# Nanobody mutations against an Escherichia coli FimD/PapC domain

The target was an Escherichia coli protein containing a FimD/PapC C-terminal domain, and the sequence used may cover only one domain. The site comprised several β-strands and neighboring loops, approached by a 123-residue nanobody (VHH). All structures and outcomes below came from computation, with no experimental testing.

Target sequence: MLNITAANGKSIPFAAEVYQGEVMIGSMGQGGQAFVRGINDSGELIVRWYENNQTIDCKLHYQFPAQPQTLGSTNTLLLNNLTCQVANH

Starting nanobody: QVQLVESGGGLVQAGGSLRLSCTASGRTFSTLNMAWFRQAPGKERDRVSAITSFFGNTWYHDSVKGRFTISRDNAKNTVYLQMNSLKPEDTAVYYCAAAPYGPGSYDRGYYYWGQGTQVTVSS

Computed backbone of the complex, before any changes:
């Protein structure tokens, strides 16, 4: 699970798409929580949503620590305090 | 292109439970973001819960969080709302709604709507 906010302080909408390259690996849940599958140990993600018929891309970089935190008893990896930057286009 | 049919509404005493079902036809269900809305008399229609088409992420309105559970079964083209610990203020017509994945899917909210099912919670 990833906890993601936009650098401009706005909430990322529920159901915003999470991409690793061109592959959608997850979506935004409630409260800035994203569940993803097939994520690497580090890299770049795009959080994408749609507003006024325009695509909004919000880029972030991430790095899992050597001893990653897990969420409860499910062994879901947890990474907090991610911030994405909205691209100017 | 999508038809939505709700079922499972009815009359129940406060503290009781109901399970709503919504079956979709006419398009690949697994690509639809699904939601439940409700409208009480004299109130605006509000989103109660939602579930995404990919990875099944869920959203709950604060007034129902911990009491209601949304789920989907893509093999049956069905979304469910399990409603527990019902209160009289949950009395409303409940609507199933759908939006296709992709550009414009959230620009105007949900595109497809069911006819609604009445839920009445008595004291």
């Amino acid at each position: 699970m990833l906890n993601i906010t936009a650098a401009n302080g706005k909430s990322i909408p529920f159901a915003a798409e999470v991409y690793q390259g061109e592959v959608m690996i997850g979506s935004m849940g409630q409260g800035g929580q994203a569940f993803v599958r097939g994520i690497n140990d580090s890299g770049e993600l795009i959080v994408r949503w749609y507003e006024n018929n325009q695509t909004i891309d919000c880029k972030l970089h991430y790095q899992f620590p050597a001893q990653p935190q897990t969420l409860g008893s499910t062994n879901t990896l947890l990474l907090n305090n991610l911030t994405c930057q909205v691209a100017n286009h | 292109q999508v038809q939505l049919v709700e079922s499972g509404g009815g009359l129940v005493q406060a503290g009781g439970s109901l399970r709503l079902s919504c079956t979709a036809s006419g398009r690949t269900f697994s690509t639809l973001n699904m939601a439940w809305f409700r409208q009480a008399p004299g109130k605006e229609r509000d989103r109660v819960s939602a579930i995404t088409s990919f990875f099944g992420n869920t959203w709950y309105h604060d007034s129902v969080k911990g009491r209601f559970t949304i789920s989907r079964d893509n093999a049956k083209n069905t979304v469910y709302l399990q409603m527990n610990s019902l209160k009289p203020e949950d009395t409303a017509v409940y609507y199933c709604a759908a939006a296709p994945y992709g550009p414009g899917s959230y620009d105007r909210g949900y595109y497809y709507w069911g006819q609604g099912t009445q839920v009445t919670v008595s004291s």

Residues were numbered sequentially along each chain, without an antibody numbering scheme. Initially, the binder's CDR2 loop covered target F14, A15, much of M24–Q30 and R37, while its CDR3 loop reached target E17, M24 and Y50. Each round mutated the current lead, the best design up to that point, and was compared with it.

## Round 1: G102D

G102D in CDR3 was predicted to bind worse and was not kept. The glycine had grazed target E17 and Y50, and the variant could not be placed reliably. An aspartate so near E17 may have introduced charge repulsion.

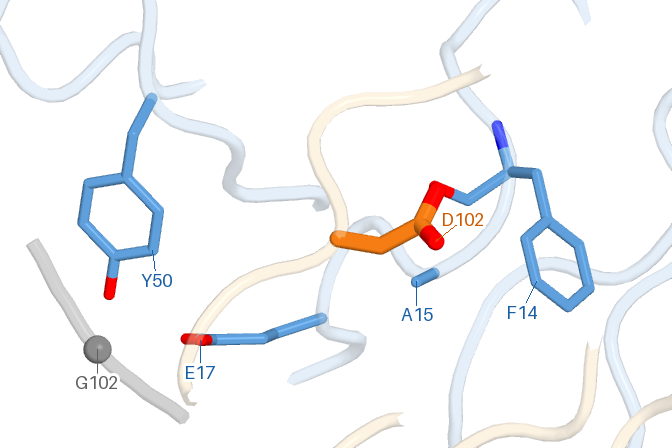
G102D overlaid on the earlier pose near target E17 and Y50, with the old side chain gray, the new one orange and target residues blue. Only one of the repeated predictions is pictured each time, with dashes for its possible hydrogen bonds; some don't hold up in repeat predictions, and the text doesn't count them.

## Round 2: N57R, S105N, D107Q

N57R in CDR2, with S105N and D107Q in CDR3, was computed to be strongly unfavorable and was dropped. Binder N57 had touched target F14 and G29 and hydrogen-bonded to S27, whereas the other two positions made little contact. No dependable pose emerged, though arginine may have been too long for the space beside F14.

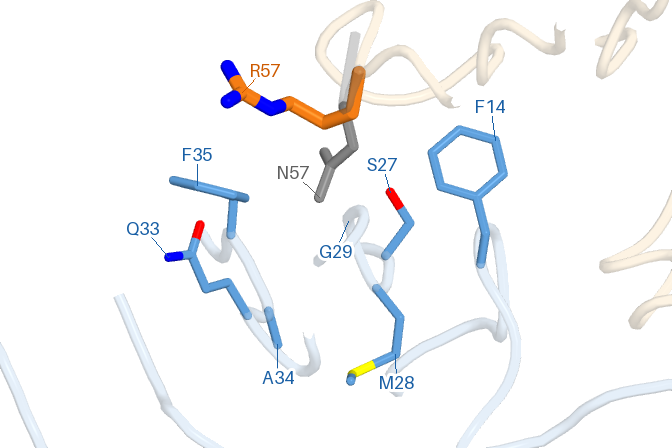
N57R with target F14, S27, G29 and F35.

## Round 3: Y101M, G102R, G104K

The CDR3 mutations Y101M, G102R and G104K were predicted to impair binding severely and were discarded. Binder Y101 had rested against target E17 and M24, and both glycines had skirted Y50. The new binding mode was uncertain; replacing two glycines with long, charged residues may have crowded or reshaped the loop.

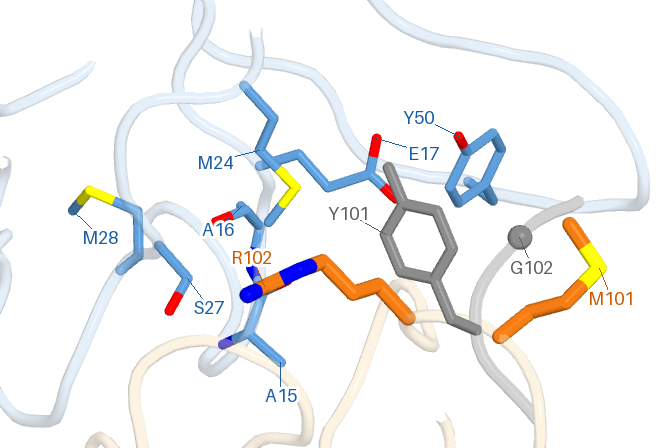
G102R and Y101M overlaid on the earlier pose near target E17, M24 and Y50.

## Round 4: T52H, W59V, Y101N

With T52H and W59V in CDR2 and Y101N in CDR3, the nanobody was predicted to bind much worse, so the lead stood. Binder T52 had contacted target F14 and A15, W59 had covered F14 and Q30, and Y101 had met E17 and M24. The variant lacked a convincing pose, possibly because two neighbors of the F14 ring changed size at once.

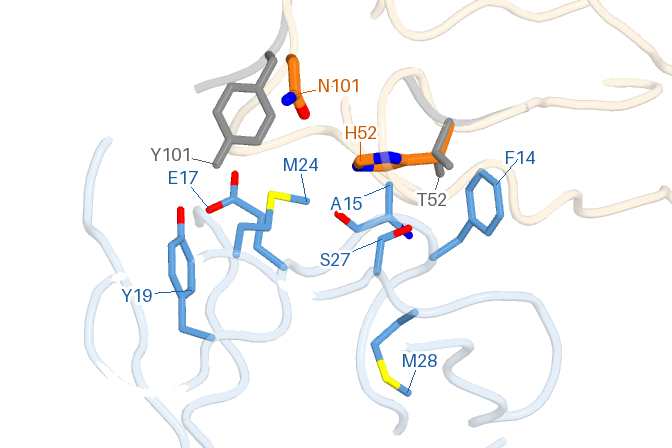
T52H and Y101N overlaid on the earlier pose near target F14, A15, E17 and M24.

## Round 5: A50S, N57T, T58V

The CDR2 combination A50S, N57T and T58V was computed to be highly unfavorable and was set aside. Binder A50 and N57 had both lain against target F14, with T58 at its margin. Serine added polarity beside that ring and threonine shortened position 57, but without a reliable pose neither could be blamed.

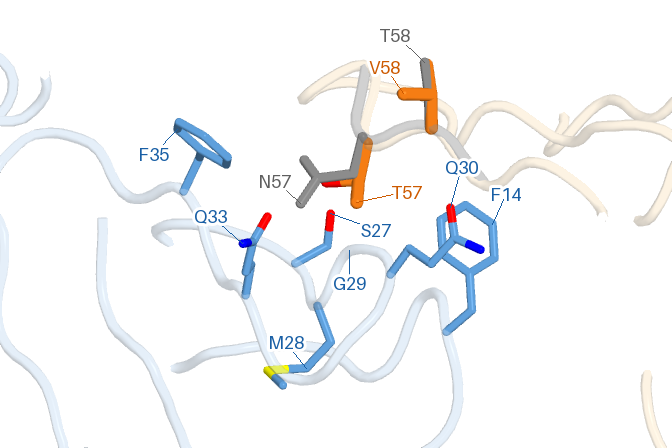
N57T and T58V overlaid on the earlier pose near target F14, S27 and Q30.

## Round 6: P103G, S105F

P103G and S105F in CDR3 were predicted to improve binding, and the variant became the current lead. Position 103 lost its contact with target Y50, but the new phenylalanine nestled among target P13, A15, A16, E17, W49 and Y50, where serine had made no lasting contact. Binder F54 also gained target I25 and G26, and binder F55 gained F35. Burial of the new ring plausibly helped, perhaps aided by glycine's flexibility, although the mutations were not tested separately.

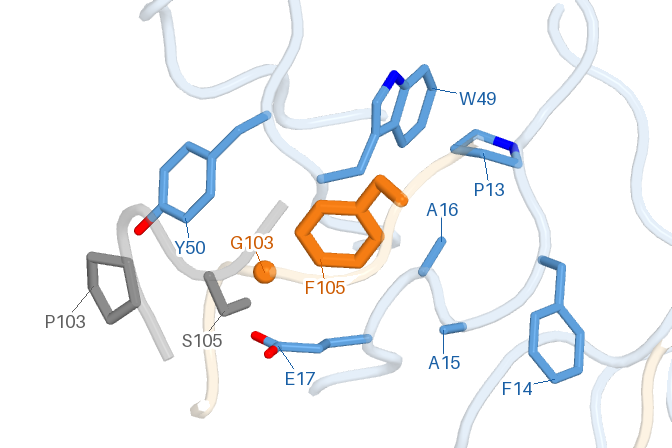
S105F and P103G near target P13, A15, W49 and Y50, with the old binder overlaid on the new pose.

## Round 7: N57L

N57L in CDR2 was computed to be favorable and was carried forward. Asparagine had hydrogen-bonded to target S27 and touched F14 and G29; leucine instead lay against F14, S27 and F35. A backbone hydrogen bond from binder F54 to target S27 also disappeared. Nonpolar contact between the two target phenylalanines apparently outweighed the lost bonds.

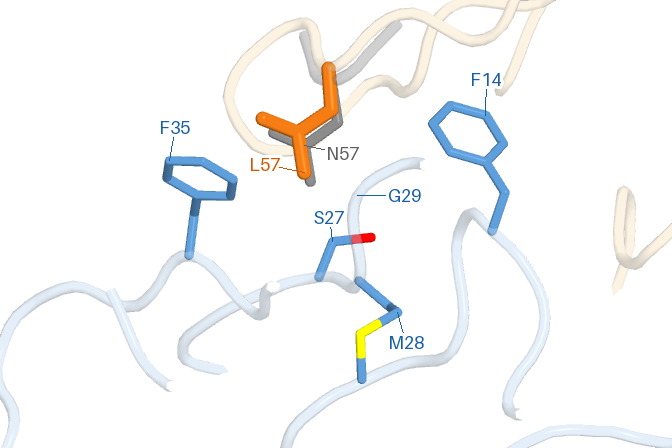
N57L with target F14, S27 and F35.

## Round 8: N33D, F54I, L57F

N33D in CDR1, with F54I and L57F in CDR2, was predicted to bind far worse and was rejected. Binder N33 had only brushed target A15, F54 had covered M24, I25 and G26, and L57 had sat between F14 and F35. No trustworthy pose was obtained. The added charge, the lost ring at 54 or the extra bulk at 57 could each have contributed.

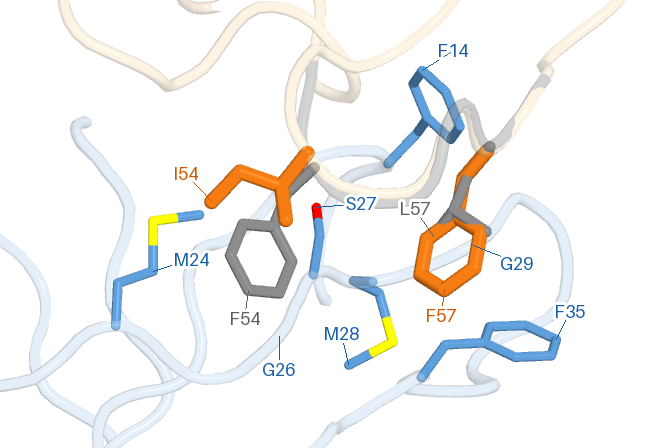
L57F and F54I overlaid on the earlier pose near target F14, M24, G26 and F35.

## Round 9: L57S

L57S was predicted to impair binding, so leucine stayed. Serine made only glancing contact with target F14, S27, G29 and F35. Together with round 7, this suggested that the position needed enough nonpolar bulk to reach both rings.

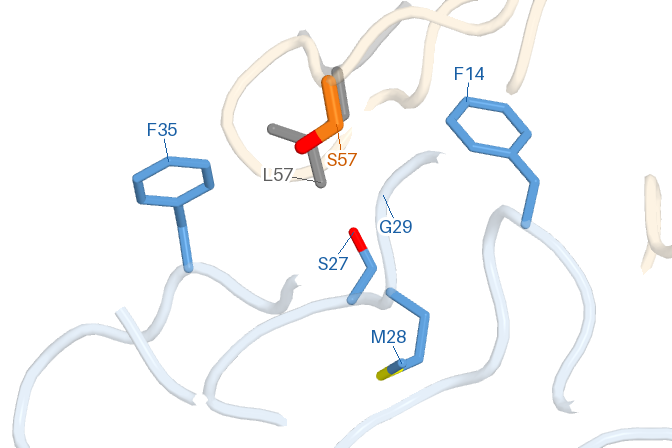
L57S with target F14, S27, G29 and F35.

## Round 10: A50F, W59Y

The CDR2 pair A50F and W59Y was computed to be strongly unfavorable and was not retained. Both original residues had contacted target F14, and the tryptophan had also reached Q30. The variant's placement was unresolved, but phenylalanine may have overfilled the alanine's space while tyrosine offered less surface than tryptophan.

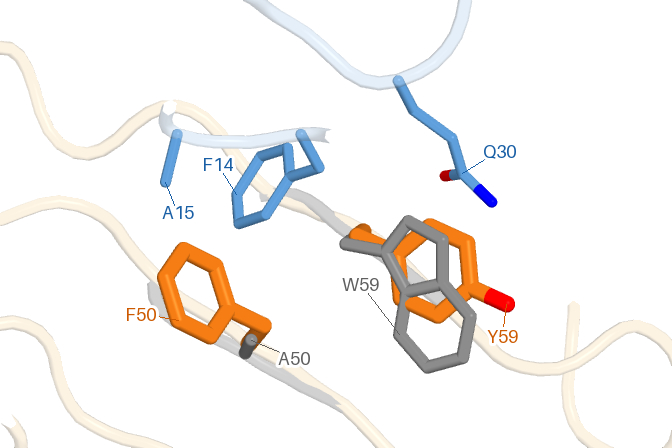
W59Y and A50F overlaid on the earlier pose near target F14, A15 and Q30.

## Round 11: F54L, F55P

F54L and F55P in CDR2 were predicted to impair binding greatly and were discarded. Binder L54 formed a backbone hydrogen bond to target S27 but gave up the contacts with M24–G26. Proline only skimmed target G26, S27 and F35, whereas binder F55 had covered G26 and F35–R37. The pose shifted, and binder F105 lost target P13, A16 and E17, suggesting that disturbing CDR2 also unseated CDR3.

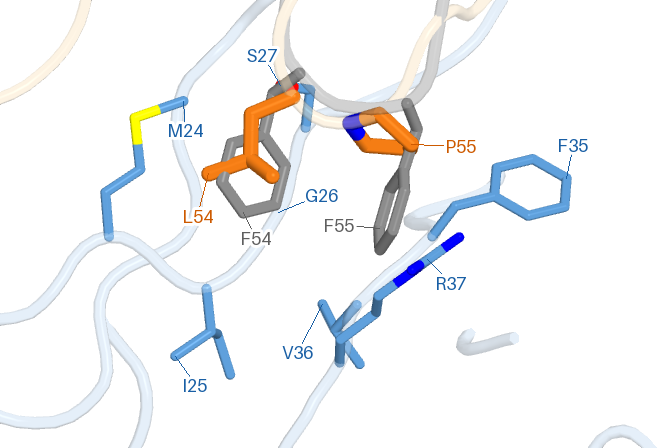
F55P and F54L with target M24, G26, S27, F35 and R37.

## Round 12: A50I, Y106L

A50I in CDR2 with Y106L in CDR3 was predicted to bind much worse, leaving the lead unchanged. Isoleucine still touched target F14, but leucine lost the tyrosine's contact with P13 and E51, including a hydrogen bond to E51. Binder R108 gained target Y50, while binder Y60 lost its backbone hydrogen bond to Q30 and F105 left P13 and A15. The larger residue at 50 may have pushed the binder out of position, though it was not tested alone.

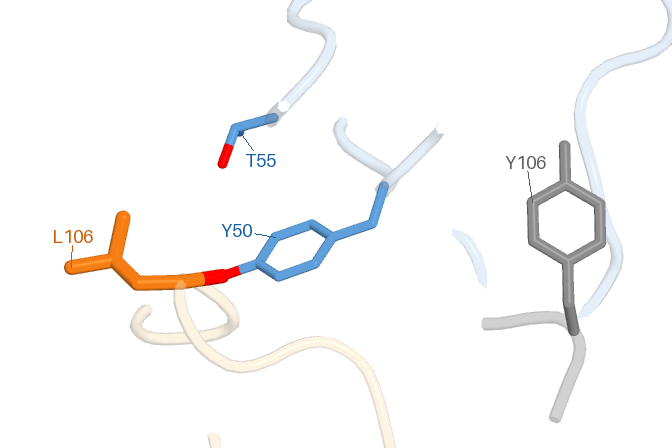
Y106L near target Y50 and T55, with the old binder overlaid on the new pose.

## Round 13: L57F, G104M, Y106L

L57F in CDR2, with G104M and Y106L in CDR3, was computed to be very unfavorable and was dropped. Binder L57 had contacted target F14, S27 and F35, G104 had lain close to F14 and A15, and Y106 had engaged P13 and E51. The variant could not be positioned with confidence; added bulk on either side of F14 was one possible cause.

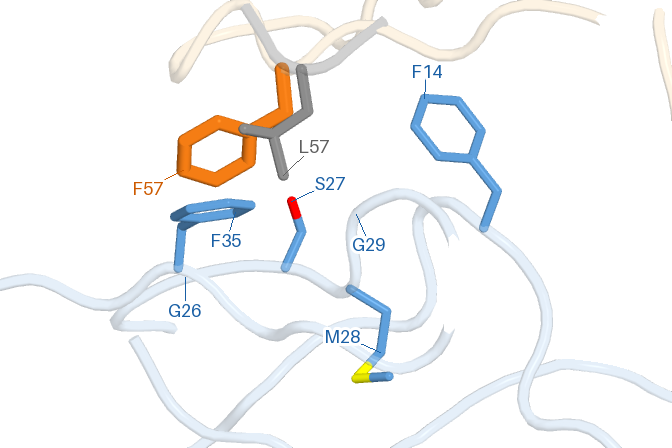
L57F with target F14, S27 and F35.

## Round 14: F55L, Y101R

F55L in CDR2 with Y101R in CDR3 was predicted to bind better and became the current lead. Leucine kept target F35 and R37 but lost G26 and V36. Arginine gave up the tyrosine's contact with target M24 and only brushed E17, which binder F105 no longer contacted. These losses did not explain the gain, although attraction between the arginine and E17 may have helped.

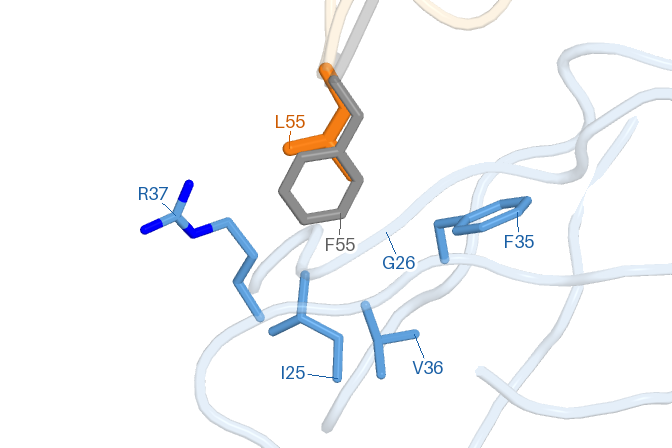
F55L with target G26, F35, V36 and R37.

## Round 15: T31R, Y106G, Y111D

T31R in CDR1, with Y106G and Y111D in CDR3, was predicted to improve binding, and all three were carried forward. None of the new residues contacted the target consistently, and the tyrosine's interactions with target P13 and E51 vanished. Elsewhere, binder G103 formed backbone-to-backbone hydrogen bonds with target A15 and Y50, binder R101 gained Y50, and F105 left A15, A16 and Y50. Glycine at 106 may have let the loop settle differently, but the gain could not be assigned to one mutation.

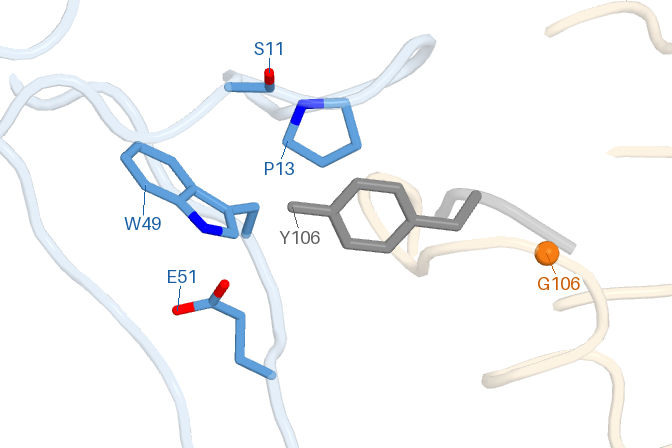
Y106G with target S11, P13, W49 and E51.

## Round 16: F54V, W59R, G103A

F54V and W59R in CDR2, with G103A in CDR3, were computed to be strongly unfavorable and were rejected. Binder F54 had covered target M24–G26, W59 had covered F14 and Q30, and G103 had bonded to the backbone of A15 and Y50. No credible pose remained. Losing the aromatic side chains, or adding a methyl group where the backbones met, may have been responsible.

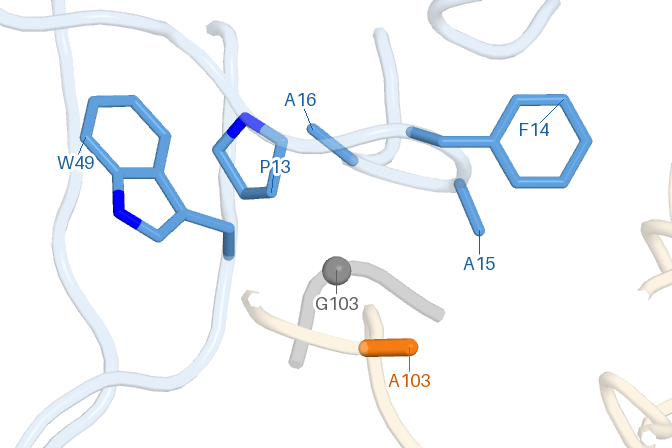
G103A with target F14, A15, A16 and W49.

## Round 17: L57F, G102T

With L57F in CDR2 and G102T in CDR3, the nanobody was predicted to bind far worse, and neither mutation was kept. Phenylalanine retained target S27 and F35 but lost F14. Threonine hydrogen-bonded to target E17, as the glycine backbone had, and pressed against E17 and W49. Binder L55 lost target F35 and binder F105 lost W49, suggesting that the larger residues displaced their neighbors.

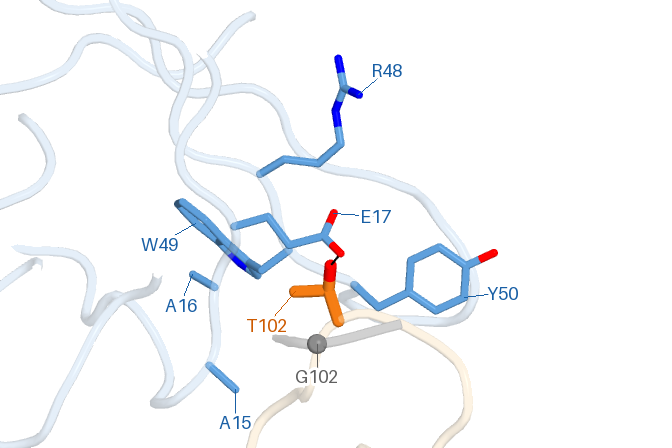
G102T with target E17, W49 and Y50.

## Final design and what the target favors

The best design came from round 15 and carried T31R, F55L, N57L, Y101R, P103G, S105F, Y106G and Y111D. It was predicted to bind far better than the starting nanobody, with moderate confidence in the modelled interface.

Final nanobody: QVQLVESGGGLVQAGGSLRLSCTASGRTFSRLNMAWFRQAPGKERDRVSAITSFLGLTWYHDSVKGRFTISRDNAKNTVYLQMNSLKPEDTAVYYCAAAPRGGGFGDRGYDYWGQGTQVTVSS

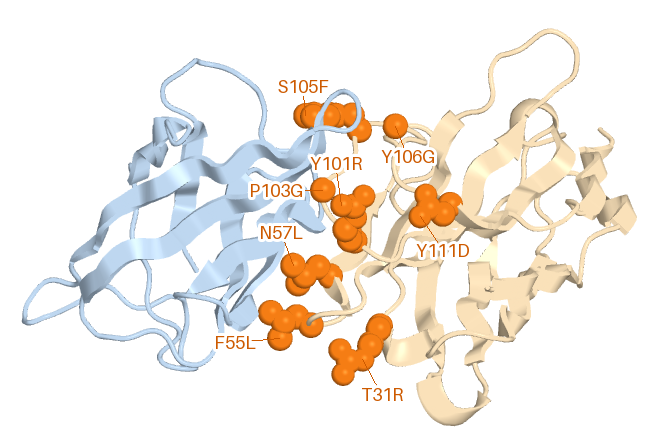
The final complex, with the target pale blue, the binder pale orange and side chains differing from the start as orange spheres.

The predictions favored a largely nonpolar CDR2 surface around target F14: small A50 and T52, aromatic W59, and leucine at 57 reaching across to target F35. Leucine outperformed both asparagine and serine there on its own. Binder F54 covered target M24–G26, L55 met F35 and R37, and the backbone of framework Y60 bonded to Q30.

In CDR3, the predictions favored glycines at 102 and 103, whose backbones bonded to target E17, A15 and Y50, and an aromatic residue at 105 against target P13, W49 and E51. Binder R101 lay against target Y50, and R108 hydrogen-bonded to target N52.

The models argued against aspartate at binder position 102 and serine at 57. Less directly, since these changes were tested only in combinations, they disfavored larger residues at 50, phenylalanine at 57, proline at 55, replacing F54 or W59, and adding side chains to the glycines at 102–104.